Editing a nanobody against a Lachnospiraceae nucleotidyltransferase domain protein

The target is a nucleotidyltransferase domain protein from Lachnospiraceae, possibly just one domain of it: MQTFANTGIKTEVIDEIISFAKKHDIHCVILFGSRARGDFKRTSDIDIAASGGDFDRFALDVDEETSTLLEFDIVDLDRDMQDALRESIRREGKILFEKV

The binder starts as this nanobody, numbered sequentially rather than by an antibody scheme: DVQLVESGGGLVQPGGSLRLSCAASGFTLSDYKNGWFRQAPGKEREFIGAITPATGKPYYEVSEKGRFTISRDNSKNTLYLQMNSLRPEDTAVYYCAAFRRRRRRRRVTYWGQGTLVTVSS

Here is the predicted structure of the unmutated complex.
């Protein structure tokens, strides 16, 4: 069992994200930003990056159907992004889900 | 015209039950997350719980040992809060809210005007 105790994200929400990742054949989901670093505020966004599968349907489900009022910032690892953002994800990211 | 209207508030004895309604107009309630908040005198607005759009799954921030239940009737475009085993500390103005997402922008919260619940002997 993996825990993400220092993220401030309810286990139920993490499980929902993983379930949506599986539903849409997502290959990898990475938590980044303040909740990955541990310096989040109670109202901080949940920043996640995802690769593979049907990204748009995954992002919609996470954004609309998770059991939280927190806002998500969901980025597609398979698309161009600023180098600083990609490096931040590499440096501080925590893998929530990875397809074997 | 987006509007949320709460009703069903009133005076109730401790241990009693009350069902609040929130009728939505100008939009389809099941397209967005929506839920209930309350604000007691002198306190900050407190999240009670919400319901997901498509699946209609309720979730709760405040644990009242299952005293509160959120449901939605899509055919009536109405959100409900069933409150049981009411206590004086449940006295508050109760608000419904909808969390509307604008294309690629943060959600905007729309509030009702509130309905007063007073729990007193």
């Amino acid at each position: 069992m993996q825990t993400f105790a220092n993220t401030g994200i309810k286990t139920e929400v993490i499980d929902e994200i993983i379930s949506f990742a599986k539903k849409h054949d997502i290959h990898c989901v990475i938590l980044f930003g303040s909740r990955a670093r541990g310096d989040f505020k109670r109202t901080s966004d949940i920043d996640i990056a995802a690769s593979g599968g049907d990204f748009d349907r995954f992002a919609l489900d996470v954004d609309e159907e998770t059991s939280t009022l927190l806002e998500f910032d969901i980025v597609d690892l398979d698309r161009d992004m600023q180098d600083a953002l990609r490096e931040s994800i590499r440096r501080e990211g925590k893998i929530l889900f990875e397809k074997v | 015209d987006v509007q949320l209207v709460e009703s069903g508030g009133g005076l109730v004895q401790p241990g009693g039950s009350l069902r609040l309604s929130c009728a939505a107009s100008g939009f389809t309630l099941s397209d967005y997350k929506n839920g209930w908040f309350r604000q007691a005198p002198g306190k900050e607005r407190e999240f009670i719980g919400a319901i997901t759009p498509a699946t209609g799954k309720p979730y709760y921030e405040v644990s009242e040992k299952g005293r509160f239940t959120i449901s939605r009737d899509n055919s009536k475009n109405t959100l409900y809060l069933q409150m049981n085993s009411l206590r004086p500390e449940d006295t508050a103005v109760y608000y419904c809210a909808a969390f509307r997402r604008r294309r690629r922008r943060r959600r905007v919260t729309y509030w009702g005007q509130g309905t007063l619940v007073t729990v007193s002997s």

All structures and changes in binding here are computed predictions, not measurements.

Is the mutant with T52N and Y59H, both in CDR2, a stronger binder than the starting design? No, it is predicted to be far weaker. The binder's T52 hydrogen-bonds to target E65, while its Y59 lies against target S67 and T68 and bonds to the T68 backbone. The mutant cannot be placed reliably on the target, so its contacts are unknown. The starting design remains the current lead.

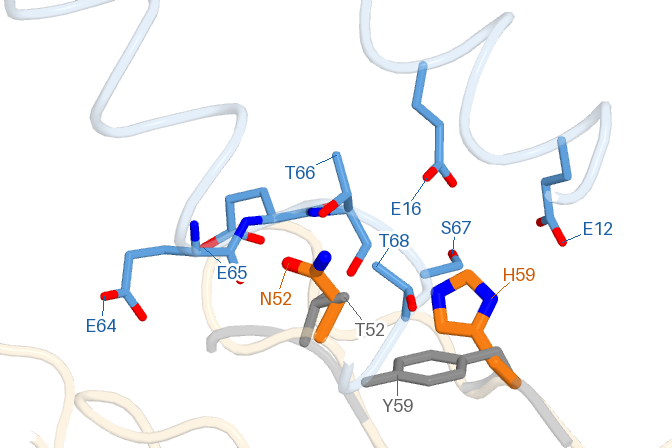
T52N and Y59H on the starting pose, with old side chains gray, new ones orange and target residues, including E65, S67 and T68, blue. Throughout, dashed lines are the polar contacts of just the one model drawn; some don't hold up in repeat predictions, and the text doesn't count them.

Should we expect F99W, in CDR3, to boost binding? No, expect a decline. The binder's F99 rests on L69 in a target loop, and tryptophan keeps that contact. The larger ring may fit less comfortably, but the contacts alone do not explain the loss.

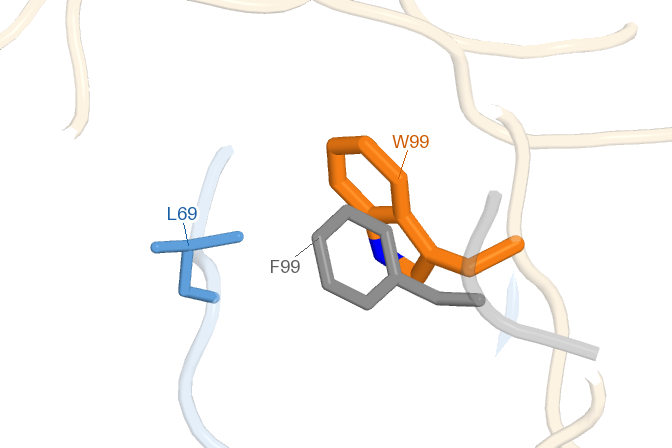
F99W beside target L69.

If you try T55K and Y59Q in CDR2, what outcome would you anticipate? A large decline in predicted binding. The edits remove the threonine hydroxyl that bonds to target E65 and the aromatic ring that covers target S67 and T68. Lysine might seem a natural partner for a glutamate, yet no dependable pose emerges, and the two effects cannot be separated.

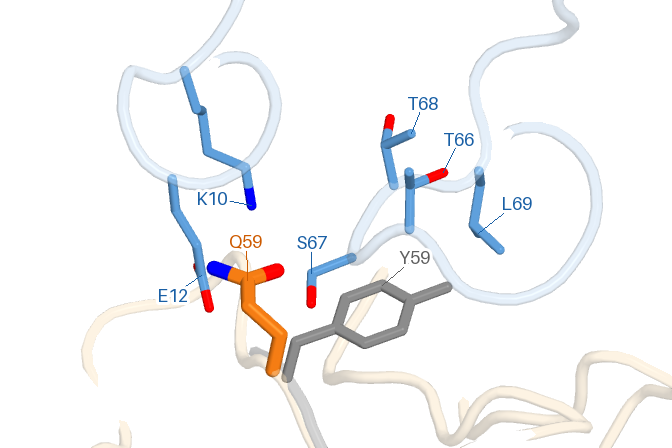
Y59Q on the earlier pose, near target S67, T68 and L69.

Can the mutant with K33S and T55N out-bind the current lead? No, it is predicted to fall far short. K33, in the binder's CDR1, leans on target E64 and donates hydrogen bonds to the backbone of target T66 and T68. Serine is probably too short to do the same, but T55N also alters a partner of target E65, and the modelled complex is too uncertain to assign blame.

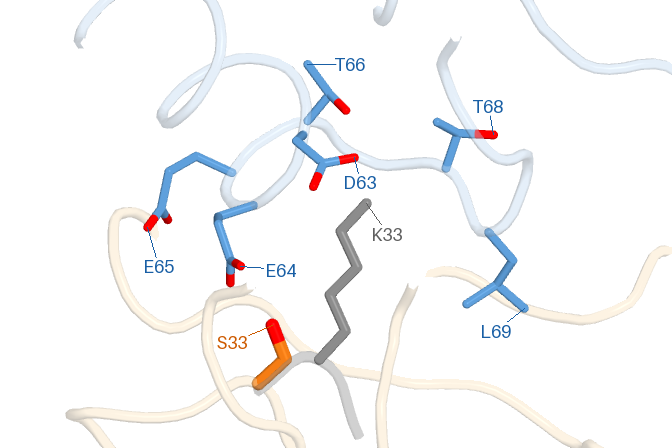
K33S with target E64, T66 and T68.

Is the mutant carrying K33N and Y59Q a stronger binder than the current lead? No, its computed binding is much weaker. Both original side chains bond to the backbone of target T68, so shortening them together plausibly releases that loop at two points. The mutant has no trustworthy pose in which to check this.

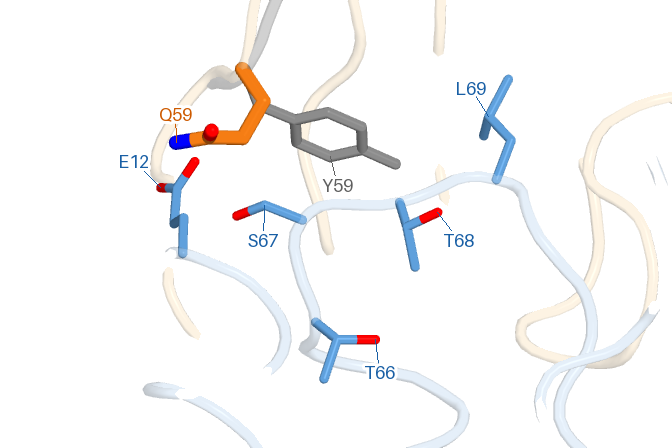
Y59Q overlaid on the earlier pose, alongside target T66 through L69.

Should we expect Y59L with R101H to boost binding? No, expect a steep decline. R101, in the binder's CDR3, forms salt bridges with target D63 and E71. Histidine is shorter and mostly uncharged, and leucine lacks the hydroxyl that tyrosine offers to target T68. Either loss could matter, though where this mutant sits is unresolved.

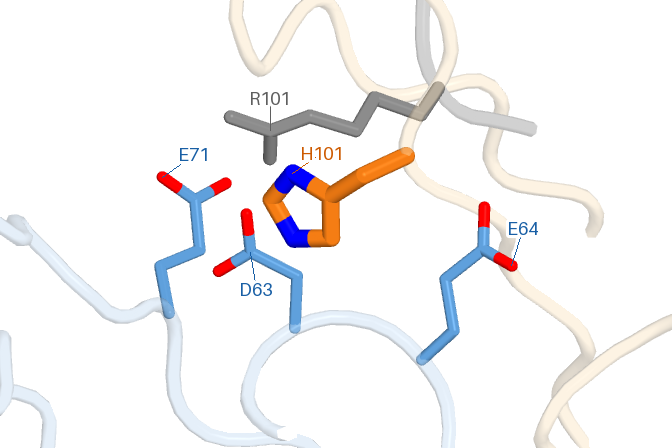
R101H near target D63, E64 and E71.

If you try A54R and G56A in CDR2, what would you anticipate? An improvement in predicted binding. The binder's A54 holds target E65 only through a backbone hydrogen bond. Arginine keeps that bond, lies along E65 and adds a salt bridge to target D61, which apparently outweighs its closeness to the positive target K23. Binder position 56 makes no consistent contact before or after, so arginine is the likelier contributor, though the pair does not prove it. Both edits enter the current lead.

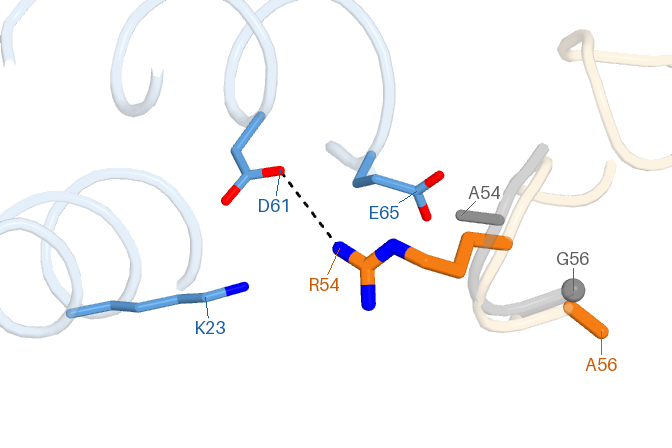
A54R and G56A with target K23, D61 and E65.

Can the mutant with A50V and R101Y out-bind the current lead? No, the prediction puts it well behind. A50, in the binder's CDR2, only grazes target L69, and valine adds bulk there. Tyrosine meanwhile removes the charge that pairs with target D63 and E71. Crowding and lost attraction are both possible, but there is no reliable pose to distinguish them.

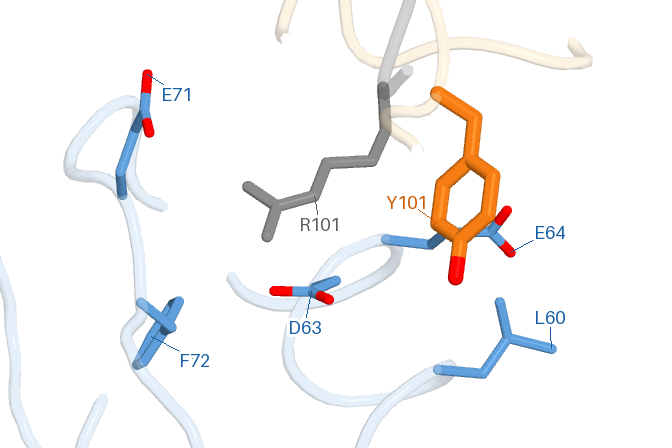
R101Y among target L60, D63, E71 and F72.

Is the mutant with K33R and R54A a stronger binder than the current lead? No, it is modelled as far weaker. Alanine gives up the salt bridge to target D61. The binder's K33 bonds to the backbone of target D63, T66 and T68, whereas arginine trades T68 for E64 and no longer packs against target E64 or L69. Binder P53 also loses target E64. New bonds from binder R101 to the backbone of target T68, L69 and L70 evidently do not compensate.

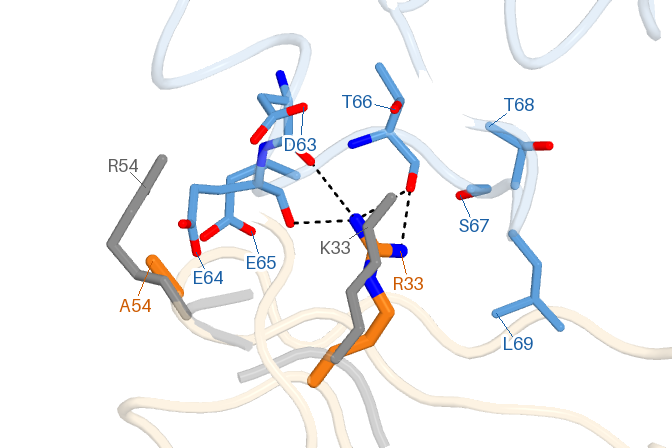
K33R and R54A with the target stretch from D63 to L69.

Should we expect a boost from Y59A with R107P? No, expect binding to drop sharply. R107, in the binder's CDR3, holds target E71 through a salt bridge and a backbone hydrogen bond, and also bonds to the target D63 backbone. Proline has neither a charge nor a backbone NH, while alanine removes the ring lying on target S67 and T68. These are plausible costs, although the mutant finds no convincing position on the target.

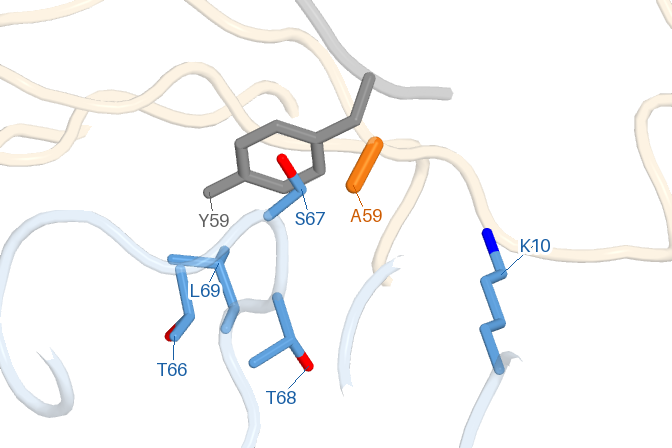
Y59A beside target S67, T68 and L69.

What would you anticipate from T55F, in CDR2? An improvement in computed binding. The threonine's side-chain hydrogen bond to target E65 goes, but the backbone bond survives, and the new ring settles against target F20 and E65. Binder R54 gains salt bridges to target E64 and E65 and is no longer close to target K23. Binder R107 exchanges its salt bridge with target E71 for a bond to the target L69 backbone, and binder K33 loses touch with L69. Covering the hydrophobic F20, with the shifts that follow, seems worth more than the hydroxyl. T55F joins the current lead.

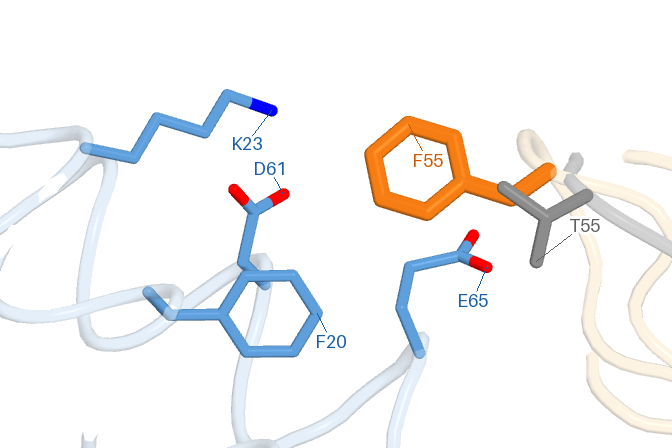
T55F with target F20, K23, D61 and E65.

Can the R54N mutant out-bind the current lead? No, it is predicted to fall far short. Asparagine still touches and hydrogen-bonds to target E65, but the salt bridges to target D61, E64 and E65 all vanish. Extra contacts from binder R106 and R107 do not rescue it. This lone edit shows that the arginine matters, probably because its long, positive side chain can reach several acids on one helix.

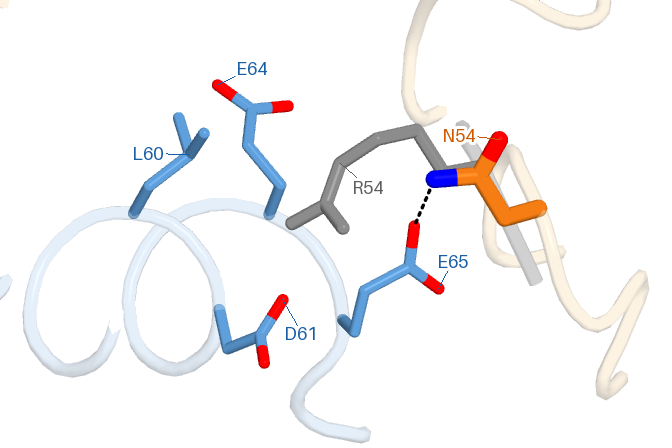
R54N facing target L60, D61, E64 and E65.

Is the mutant with K57Y and Y59I, both in CDR2, a stronger binder than the current lead? No, it is expected to be much weaker. The binder's K57 forms salt bridges with E12 and E16 on a target helix, which tyrosine cannot do, and an isoleucine side chain cannot hydrogen-bond to target T68. The resulting complex is too uncertain to show any replacement contacts.

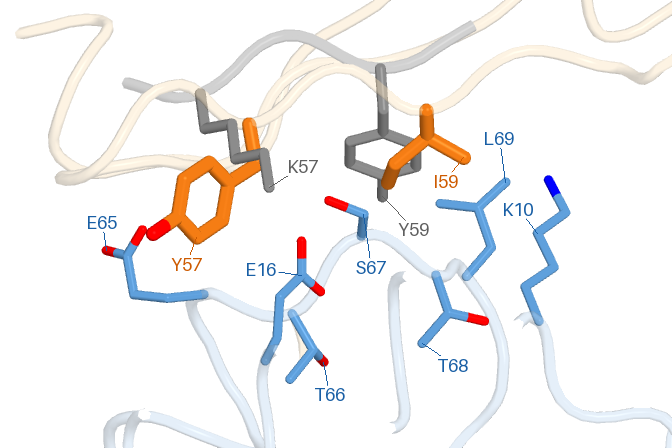
K57Y and Y59I on the earlier pose, near target E16, S67 and T68.

Should we expect P58T with R101K to boost binding? Yes, a boost is predicted. At binder position 101, a salt bridge to target D63 gives way to lysine packing against target E71, while position 58, in CDR2, has no lasting contact either way. Binder F55 now also touches target D61, and binder R103 rests on the target's own F55 and bonds to the backbone of target I74. The gain may come from the loops resettling, and neither edit can claim it alone. Both pass into the current lead.

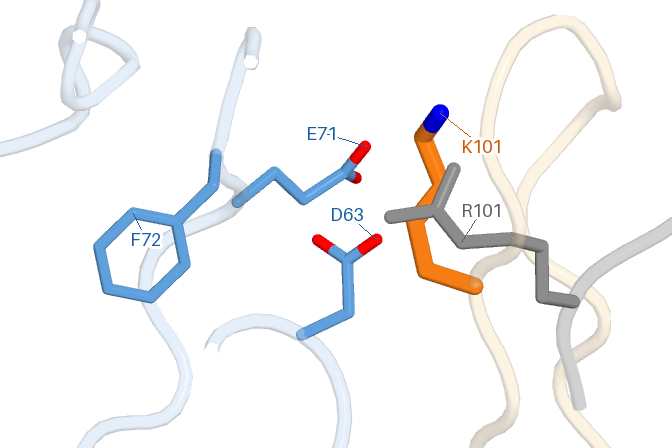
R101K near target D63, E71 and F72.

If you try K33R by itself, what outcome would you anticipate? A decline in modelled binding. Arginine keeps the bonds to the backbone of target T66 and T68 and adds others to target D63 and E64. However, the packing on E64 goes, as does the bond from binder R107 to target L69. Lysine's fit here seems to count for more than extra hydrogen bonds.

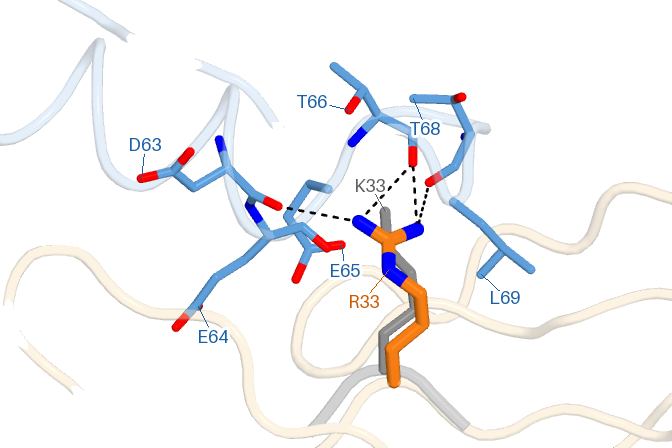
K33R with target D63, E64, T66 and T68.

Can the mutant with K33H and R107F out-bind the current lead? No, its predicted binding is far poorer. Histidine touches target E64 and bonds to its backbone but misses target T66 and T68. Phenylalanine merely brushes target E71, losing the salt bridge there and the bond to target L69. Binder F37, P53 and R54 each lose some packing, although binder K101 gains bonds to the target backbone. Both edits probably loosen the hold on the target loop.

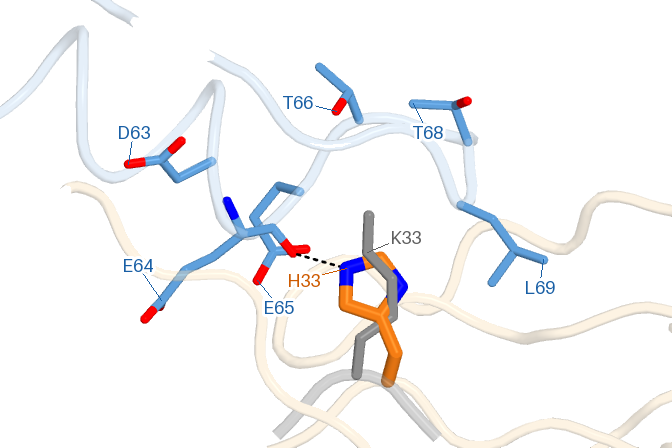
K33H beside target E64, T66, T68 and L69.

Is the K57N mutant a stronger binder than the current lead? No, it is computed to be far weaker. Lysine's salt bridges to target E12 and E16 are replaced by only a glancing contact with target E65. With no other edit involved, this points to charge pairing at binder position 57 as an important support for the interface.

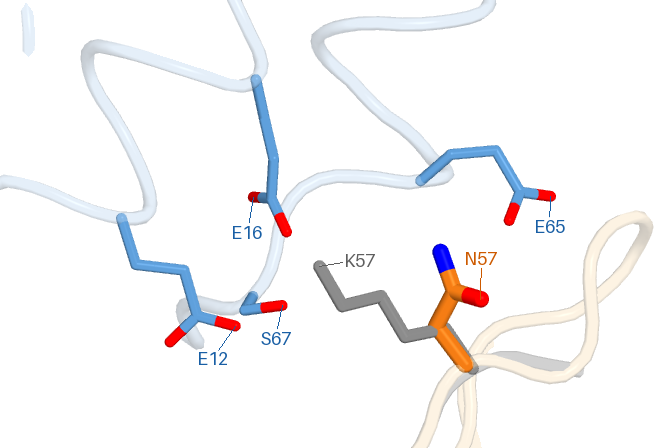
K57N with target E12, E16 and E65.

Should we expect R54A with T109I to boost binding? No, expect a large decline. Alanine retains the backbone bond to target E65 but loses the salt bridges to target D61, E64 and E65 and the packing on L60 and E65. Binder F55 also parts from target D61, and binder R103 from target F55 and I74. Binder position 109, in CDR3, has no regular contact with either side chain, so the missing arginine is the likelier cause, in line with R54N.

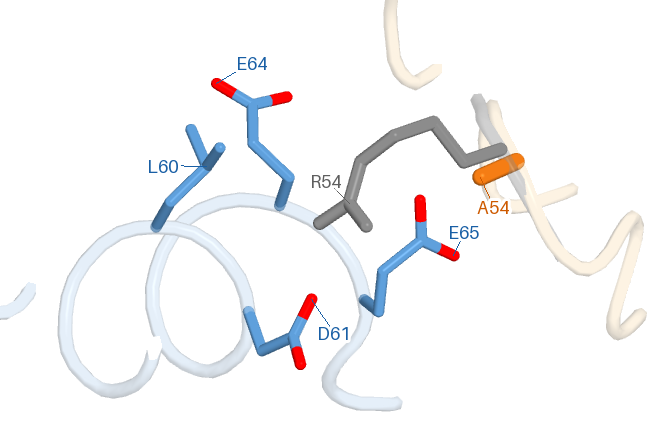
R54A opposite target L60, D61, E64 and E65.

If you try K33R with F55T, what would you anticipate? A large fall in predicted binding. Threonine recovers its side-chain bond to target E65 but gives up the ring's packing on target F20, D61 and E65. Arginine again trades packing on target E64 for more bonds to the target backbone. Binder P53 loses target E65, and binder R54 loses target L60 and E64 and is again near target K23. The fall exceeds that of K33R alone, suggesting that the ring also helps position its neighbours.

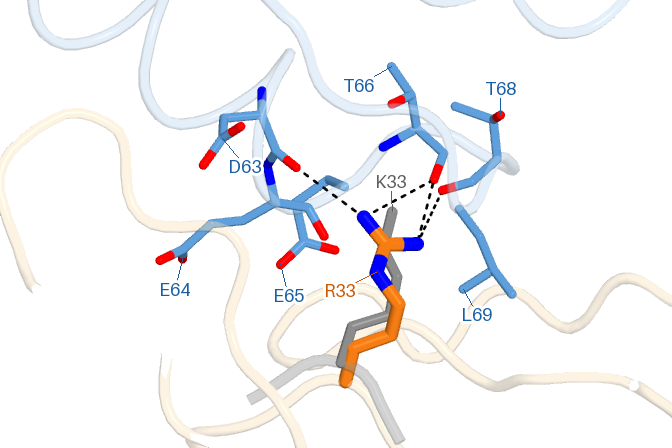
K33R against target D63, E64, T66 and T68.

The best design is the lead reached with P58T and R101K, which also carries A54R, T55F and G56A and is predicted to bind far better than the start: DVQLVESGGGLVQPGGSLRLSCAASGFTLSDYKNGWFRQAPGKEREFIGAITPRFAKTYYEVSEKGRFTISRDNSKNTLYLQMNSLRPEDTAVYYCAAFRKRRRRRRVTYWGQGTLVTVSS

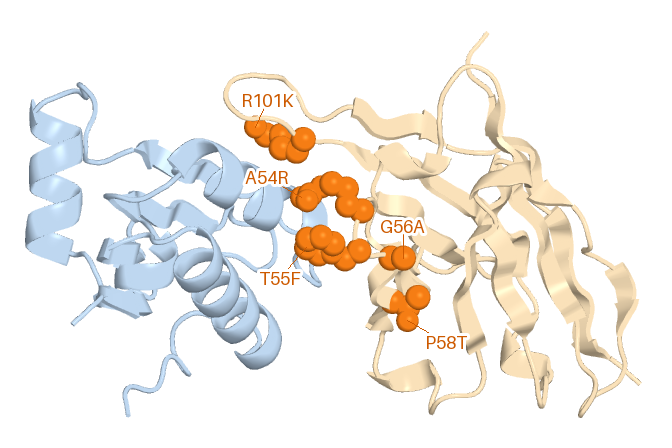
The whole final complex, with the target pale blue, the binder pale orange and side chains that differ from the start as orange spheres.

Against this target, the predictions favor long, positive side chains facing the acidic helices: binder R54 for target D61, E64 and E65, and binder K57 for target E12 and E16. Between them, they favor phenylalanine at binder position 55, covering target F20 while its backbone holds target E65, a residue that binder T52 and P53 also engage.

Along the target loop from T66 to E71, the favored binder has K33 bonding to the backbone, Y59 lying over target S67 and T68, and F99 joining framework residues F37 and F47 around target L69. In CDR3, K101 and R107 meet target E71, and R103 reaches target I74. The case for binder T52, Y59, K101 and R107 is less direct, since those positions change only alongside others, though every mutant lacking Y59 fares far worse.

The predictions argue against short, neutral residues at binder positions 54 and 57, and against enlarging K33 to arginine or F99 to tryptophan. They also discourage judging an edit by its hydrogen bonds alone: T55F gives one up and improves predicted binding, whereas K33R adds some and weakens it.